# Designing a nanobody against a Bdellovibrionales acyl-CoA thioesterase

The target is acyl-CoA thioesterase from a Bdellovibrionales bacterium.

Target sequence: MAQTYTEPYQVFLDDIDYWGVVSHHKWIAIFERLRTKAFAEPFKELLGAGFGLVVAGLTVSYKKPGIFNQKLTVEITPQSVGRASFEVKQVARDEKGEVLVEANVHLVYVDRAGRPVKVPDDARKRFLE

Starting nanobody, numbered sequentially: QVQLQESGGGLVQPGGSLRLSCIASGRISSIYPMGWFRQVPGKERTFVSGIWPVNDYTYYVNSVKGRFTISRDRAKNTVYLQMNSLKPEDTAVYYCAARMRDTDKDYWGQGTQVTVSS

Predicted starting complex, target first:
Amino acid sequence: MAQTYTEPYQVFLDDIDYWGVVSHHKWIAIFERLRTKAFAEPFKELLGAGFGLVVAGLTVSYKKPGIFNQKLTVEITPQSVGRASFEVKQVARDEKGEVLVEANVHLVYVDRAGRPVKVPDDARKRFLE
Amino acid sequence: QVQLQESGGGLVQPGGSLRLSCIASGRISSIYPMGWFRQVPGKERTFVSGIWPVNDYTYYVNSVKGRFTISRDRAKNTVYLQMNSLKPEDTAVYYCAARMRDTDKDYWGQGTQVTVSS
């Protein structure tokens, strides 16, 4: 199984909606930031010259709310690599390791015109290593 | 659509208790979360307590922690707010609320008055 990338995250006041919890869309932004950090250096050459990864599908399960000032661990784990795509799982956990939110993200590798293109073999190996 | 109906408000002395109820009907399978808000005349409605439908996880604004308890009866589609050790500053109209997870729309009850006074 490929290596999990993990960072601490502390829930900020601006993450909180008027229900007193992290807004559901804030989790998507938190996970997007984590993907950017996780992929920045290992896949730098893959993402140059107008090539990129776009989210083509996202499923999210909200199991527990995030509350103000809560200290979390946010994770991204490679799952699989298709011809032109990557699958990752992202999880937010509390200090006891219990899951708050988890997501499955379908990413498509695209060229400058936004067309799906084959994931290079070296990038495929690096993702799965 | 979701309809919410509160009950259980009233007049109580400081240190007393009340139990609010909120019955939900309609498209309730999409609710995520449910909770209680309160409003003092001339001020904005503020959050009191919520319950997460997946696992009944509960959460509270700091000023009511330890005094108020939110719970739910899934069979009756009812959410309760047990309010103990009531203080005059708890005097407000209490609203039941529900958020629809697929549309992010909030639905509100009509409100029930809670008055804490000597």

Every structure and binding outcome here is a computed prediction, not a laboratory measurement.

## Proline 33 to leucine, tryptophan 52 to tyrosine

The binder's Pro33 rests on target Trp19, while its Trp52 touches target Lys64 and Pro65 and hydrogen-bonds to the Tyr62 backbone. Relative to the start, these substitutions make the predicted interaction much stronger, and both are kept.

Leu33 still meets Trp19. Tyr52 gives up the hydrogen bond but lies along target residues 62 to 65. Elsewhere, binder Tyr32 gains target His24, and binder Val54 reaches target Lys63. A broader fit may explain the gain, though neither substitution can be credited alone.

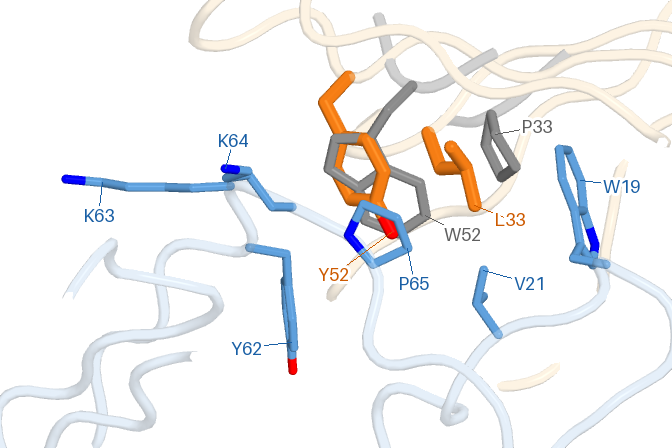
Substitutions Leu33 and Tyr52 near target Trp19, Tyr62 and Pro65, with old side chains gray, new ones orange and target residues blue. Only one of the repeated predictions is pictured each time, with dashes for its possible hydrogen bonds; the text goes by what most predictions agree on, which may be fewer bonds.

## Tyrosine 59 to leucine, arginine 99 to methionine, arginine 101 to serine

Binder Tyr59 touches target Val21 and Pro65 and hydrogen-bonds to the Trp19 backbone. Binder Arg99 forms a salt bridge with target Asp17 and leans on Trp19, while Arg101 only grazes the target. When these substitutions are introduced, the modelled complex is far weaker.

No reliable pose emerges. Removing both a salt bridge and a hydrogen bond is a plausible cause.

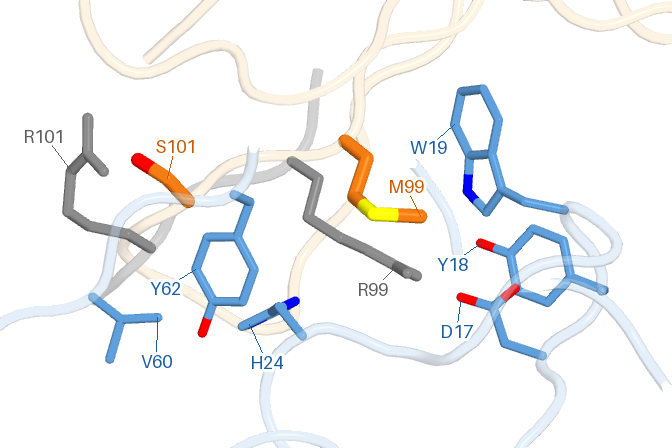
Substitutions Met99 and Ser101, with target Asp17, Trp19 and His24.

## Leucine 33 to isoleucine

Binder Leu33 sits against target Trp19. For the isoleucine candidate, predicted binding strength shrinks.

Ile33 keeps that contact, but binder Val54 and Thr103 lose target Lys63 and His24, respectively. Branching nearer the backbone may shift how the nanobody sits.

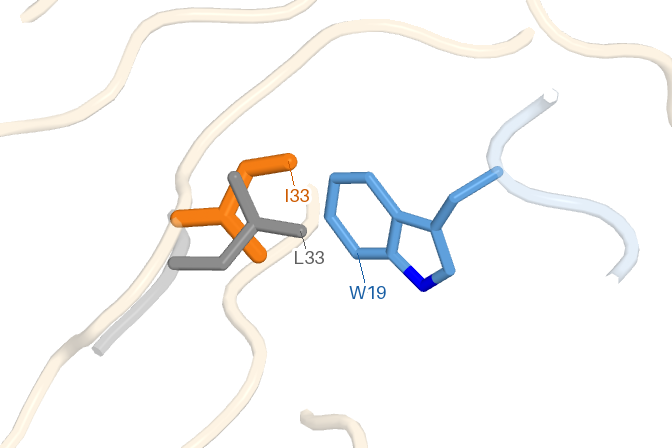
The Ile33 substitution beside target Trp19.

## Valine 54 to alanine, tyrosine 59 to glutamine, arginine 99 to lysine

The binder's Val54 touches target Lys63, its Tyr59 covers Val21 and Pro65, and its Arg99 pairs with Asp17. Against the best design so far, this candidate ranks far lower for predicted binding.

Its placement is uncertain. Keeping the positive charge at 99 does not rescue the combination, perhaps because too much packing surface disappears.

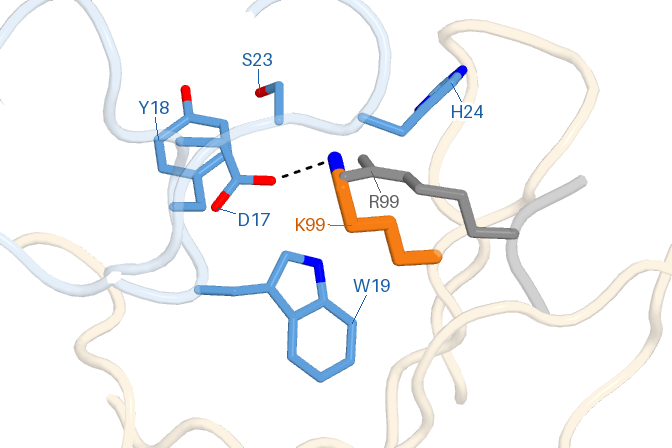
The Lys99 substitution, with target Asp17, Trp19 and His24.

## Tyrosine 57 to serine

Binder Tyr57 lies against target Lys64 and Pro65. The predicted effect of serine on binding is strongly unfavorable.

Ser57 hardly reaches either residue, and the binder's Tyr52 and Val54 lose target Tyr62 and Lys63. The ring probably supports this whole patch.

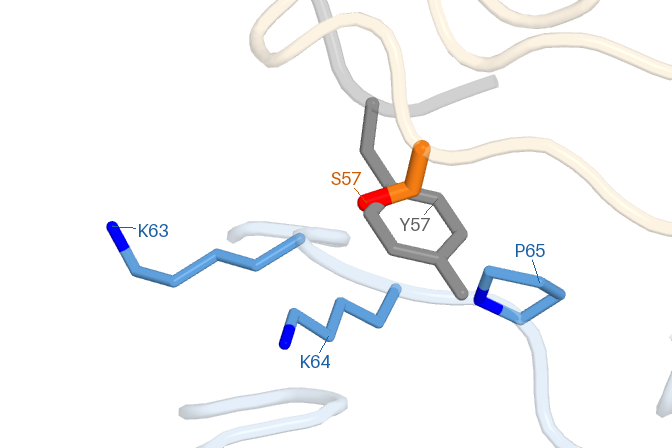
The Ser57 substitution near target Lys63, Lys64 and Pro65.

## Leucine 33 to methionine, valine 54 to isoleucine

Binder Leu33 and Val54 contact target Trp19 and Lys63, respectively. Relative to the best design so far, the pair weakens the predicted interaction.

Met33 retains Trp19, but Ile54 leaves Lys63 and merely brushes target Tyr62. Binder Tyr32 and Tyr59 also lose hydrogen bonds. Both replacements are hydrophobic, so shape is the likelier problem.

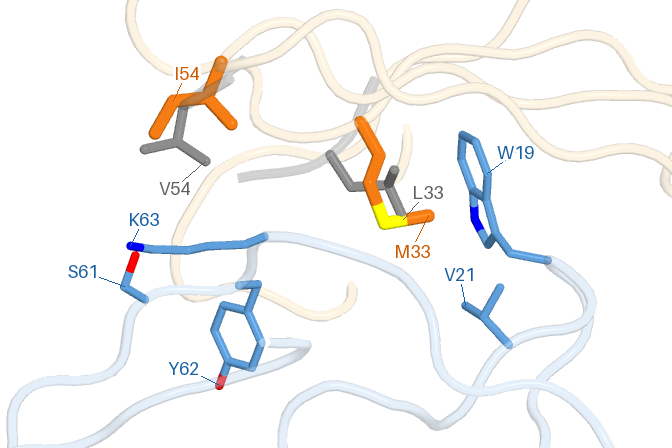
Substitutions Met33 and Ile54, with target Trp19, Tyr62 and Lys63.

## Valine 54 to alanine, tyrosine 57 to aspartate, arginine 99 to glycine

Binder Val54 and Tyr57 cover target Lys63 through Pro65, and binder Arg99 engages target Asp17 and Trp19. With these substitutions, the computed complex is much weaker.

There is no dependable pose to inspect. Losing the Tyr57 ring was already costly, and removing the salt bridge may compound that.

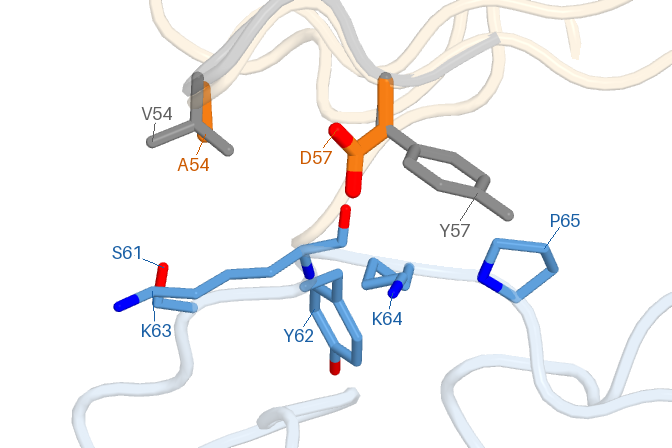
Substitutions Asp57 and Ala54, laid onto the earlier design's pose, near target Lys63 through Pro65.

## Tyrosine 59 to histidine

Binder Tyr59 spans target Val21, Pro65 and the Trp19 backbone. For the histidine candidate, expected binding strength drops.

His59 keeps only Val21, and binder Tyr32 loses its hydrogen bond to target His24. Histidine seems too short to bridge both target loops.

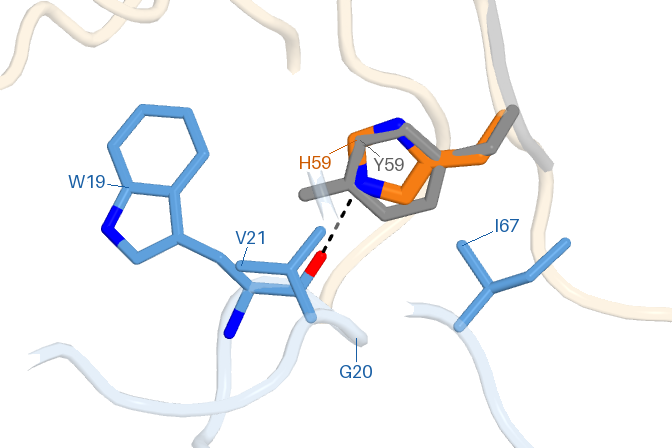
The His59 substitution near target Trp19 and Val21, with the old binder laid onto the new pose.

## Serine 30 to glycine, leucine 33 to isoleucine, tyrosine 52 to tryptophan

The binder's Ser30 has no stable contact, its Leu33 meets target Trp19, and its Tyr52 lines target residues 62 to 65. This candidate ranks below the best design so far for predicted binding.

Ile33 adds target Val21, but Trp52 misses Tyr62, and binder Val54 and Asn55 release target Lys63. Isoleucine was unfavorable alone and may contribute here.

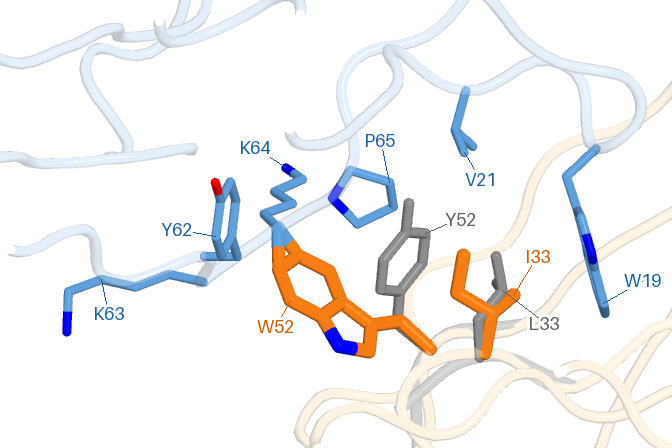
Substitutions Trp52 and Ile33 near target Trp19 and Tyr62 through Pro65, with the old binder laid onto the new pose.

## Tyrosine 52 to arginine

Binder Tyr52 runs beside a target stretch containing Lys63 and Lys64. Arginine's computed effect on binding is highly unfavorable.

The nanobody finds no convincing position. Trading a ring for a positive charge near lysines may cost packing and add repulsion.

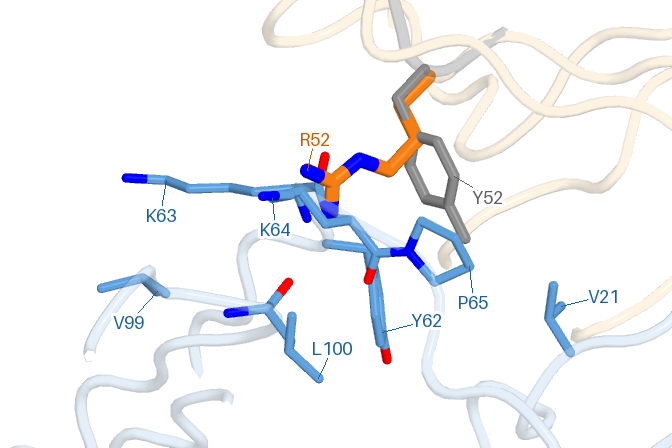
The Arg52 substitution, laid onto the earlier design's pose, near target Tyr62 through Pro65.

## Glycine 35 to leucine

Binder Gly35 just skims target Trp19. Relative to the best design so far, leucine makes the modelled interaction far weaker.

The pose is unresolved, but leucine probably crowds the space that Trp19 occupies.

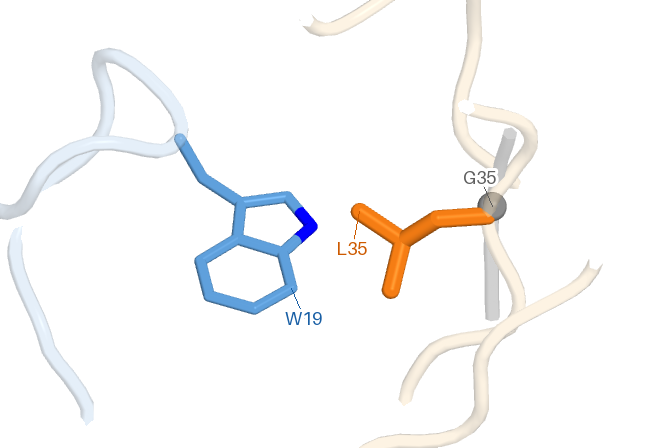
The Leu35 substitution, with target Trp19.

## Arginine 101 to glutamate

Binder Arg101 lightly brushes target His24, Val60 and Tyr62. When glutamate is introduced, the predicted complex is tighter, and the substitution is carried forward.

Glu101 only grazes His24 and Val60, so contacts do not explain the gain. Longer-range electrostatics might.

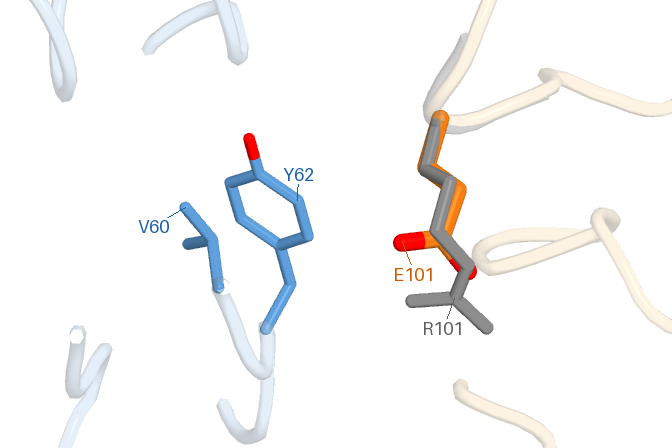
The Glu101 substitution near target Val60 and Tyr62.

## Isoleucine 31 to threonine, methionine 100 to aspartate

Binder Ile31 makes no lasting contact, and binder Met100 scarcely reaches target His24. For this candidate, predicted binding strength falls sharply.

Neither new residue holds the target. Binder Glu101 gains a hydrogen bond to His24, but binder Tyr32 loses His24 and its packing against target Tyr62. The substitutions may unsettle the loop carrying Tyr32.

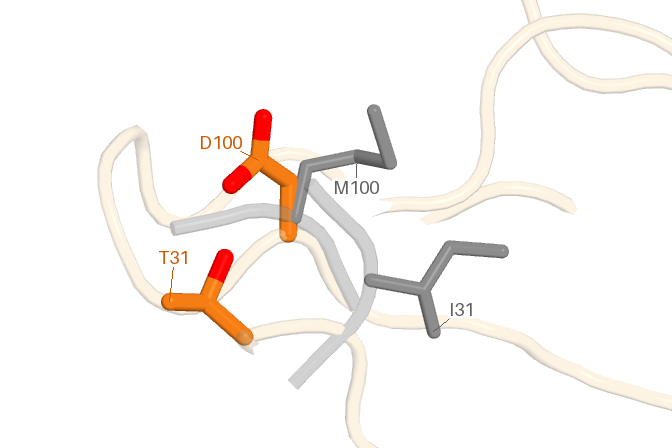
Substitutions Asp100 and Thr31, with the old binder laid onto the new pose and no target residue close enough to draw.

## Leucine 33 to isoleucine, aspartate 104 to glutamate, aspartate 106 to valine

The binder's Leu33 touches target Trp19, its Asp104 skims target His24 and His25, and its Asp106 hydrogen-bonds to target Tyr18 and Trp19. Against the best design so far, the candidate ranks far lower for computed binding.

Ile33 and Val106 both touch Trp19, but valine cannot supply aspartate's hydrogen bonds. Glu104 bonds to His24, while binder Tyr32 loses it. These losses probably add to isoleucine's cost.

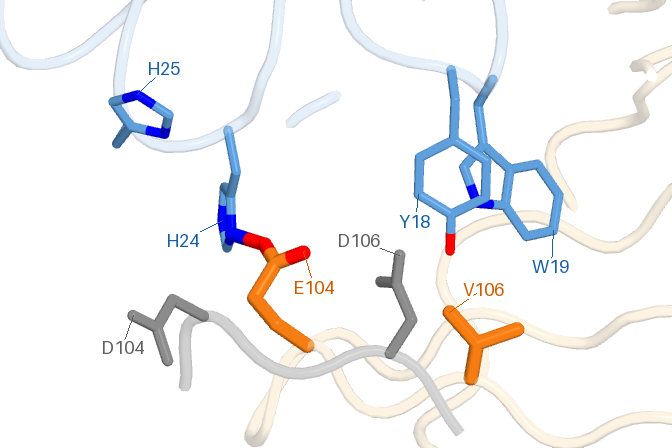
Substitutions Val106 and Glu104, with target Tyr18, Trp19, His24 and His25.

## Isoleucine 28 to threonine, serine 30 to glycine, methionine 100 to aspartate

Binder Ile28 and Ser30 have no consistent contacts, and binder Met100 grazes target His24. The predicted effect on binding is favorable, and all three substitutions are kept.

None steadily touches the target, suggesting an indirect effect on loop shape. Binder Tyr32 gains a hydrogen bond to the His24 backbone, and binder Glu101 and Asn55 settle against target His24 and Lys63, although binder Thr103 loses its bond to His24. Since Asp100 is tolerated here, suspicion for its earlier setback falls on Thr31.

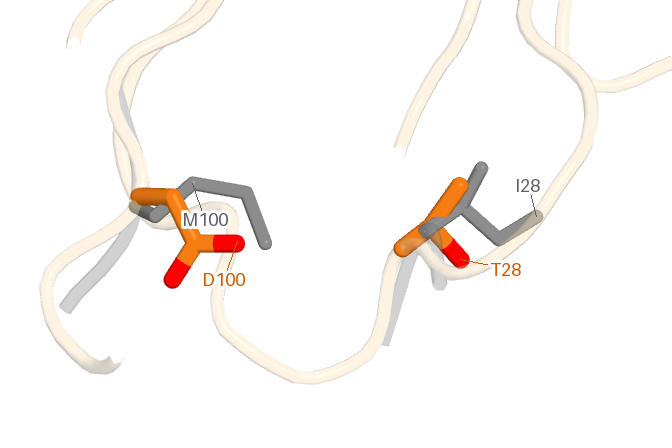
Substitutions Asp100 and Thr28, with no target residue near enough to show.

## Proline 53 to leucine, alanine 98 to glycine

Binder Pro53 lacks a steady contact, and binder Ala98 brushes target Trp19. Relative to the best design so far, the pair leaves the predicted interaction about the same and is not kept.

Both new residues stay peripheral. Binder Thr103 regains its hydrogen bond while binder Glu101 and Asp104 lose contacts, changes that may roughly cancel.

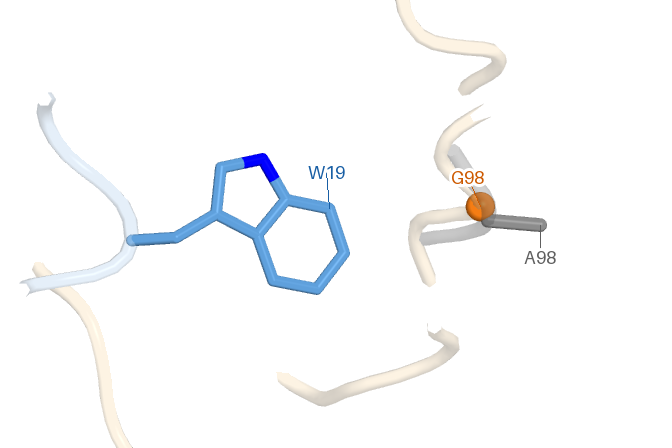
The Gly98 substitution beside target Trp19.

## The final design

The best design carries Thr28, Gly30, Leu33, Tyr52, Asp100 and Glu101. It is predicted to bind far better than the start, with a confidently modelled interface.

Final sequence: QVQLQESGGGLVQPGGSLRLSCIASGRTSGIYLMGWFRQVPGKERTFVSGIYPVNDYTYYVNSVKGRFTISRDRAKNTVYLQMNSLKPEDTAVYYCAARDEDTDKDYWGQGTQVTVSS

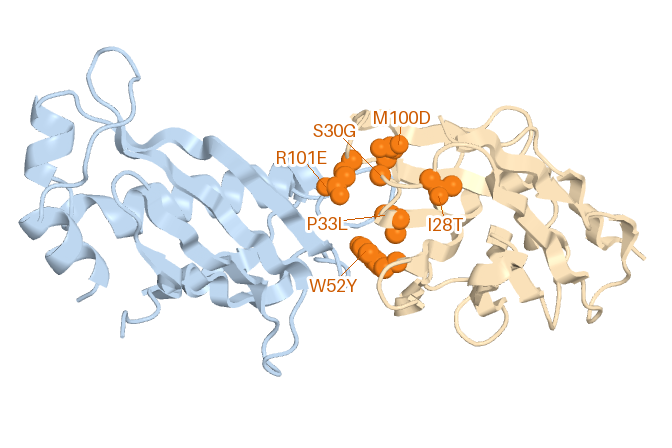
The final complex, with the target pale blue, the binder pale orange and side chains that differ from the start as orange spheres.

## What this target wants from a binder

The predictions favor a hydrophobic cradle for target Trp19 and Tyr18, built from binder Leu33, Phe37, Phe47, Ala97 and Trp108, with Gly35 apparently leaving room. Binder Asp106 adds hydrogen bonds, and binder Arg99 pairs with target Asp17, though neither was changed alone.

Along target Tyr62 to Pro65, they favor tyrosines at binder positions 52, 57 and 59, with Val54 and Asn55 meeting target Lys63. Around target His24, the favored arrangement uses binder Tyr32, Asp104 and glutamate rather than arginine at 101.

They argue against bulk at binder position 35, isoleucine at 33, arginine at 52 and smaller polar residues at 57 or 59. Positions with little direct contact also deserve care, since changing them can move predicted binding either way.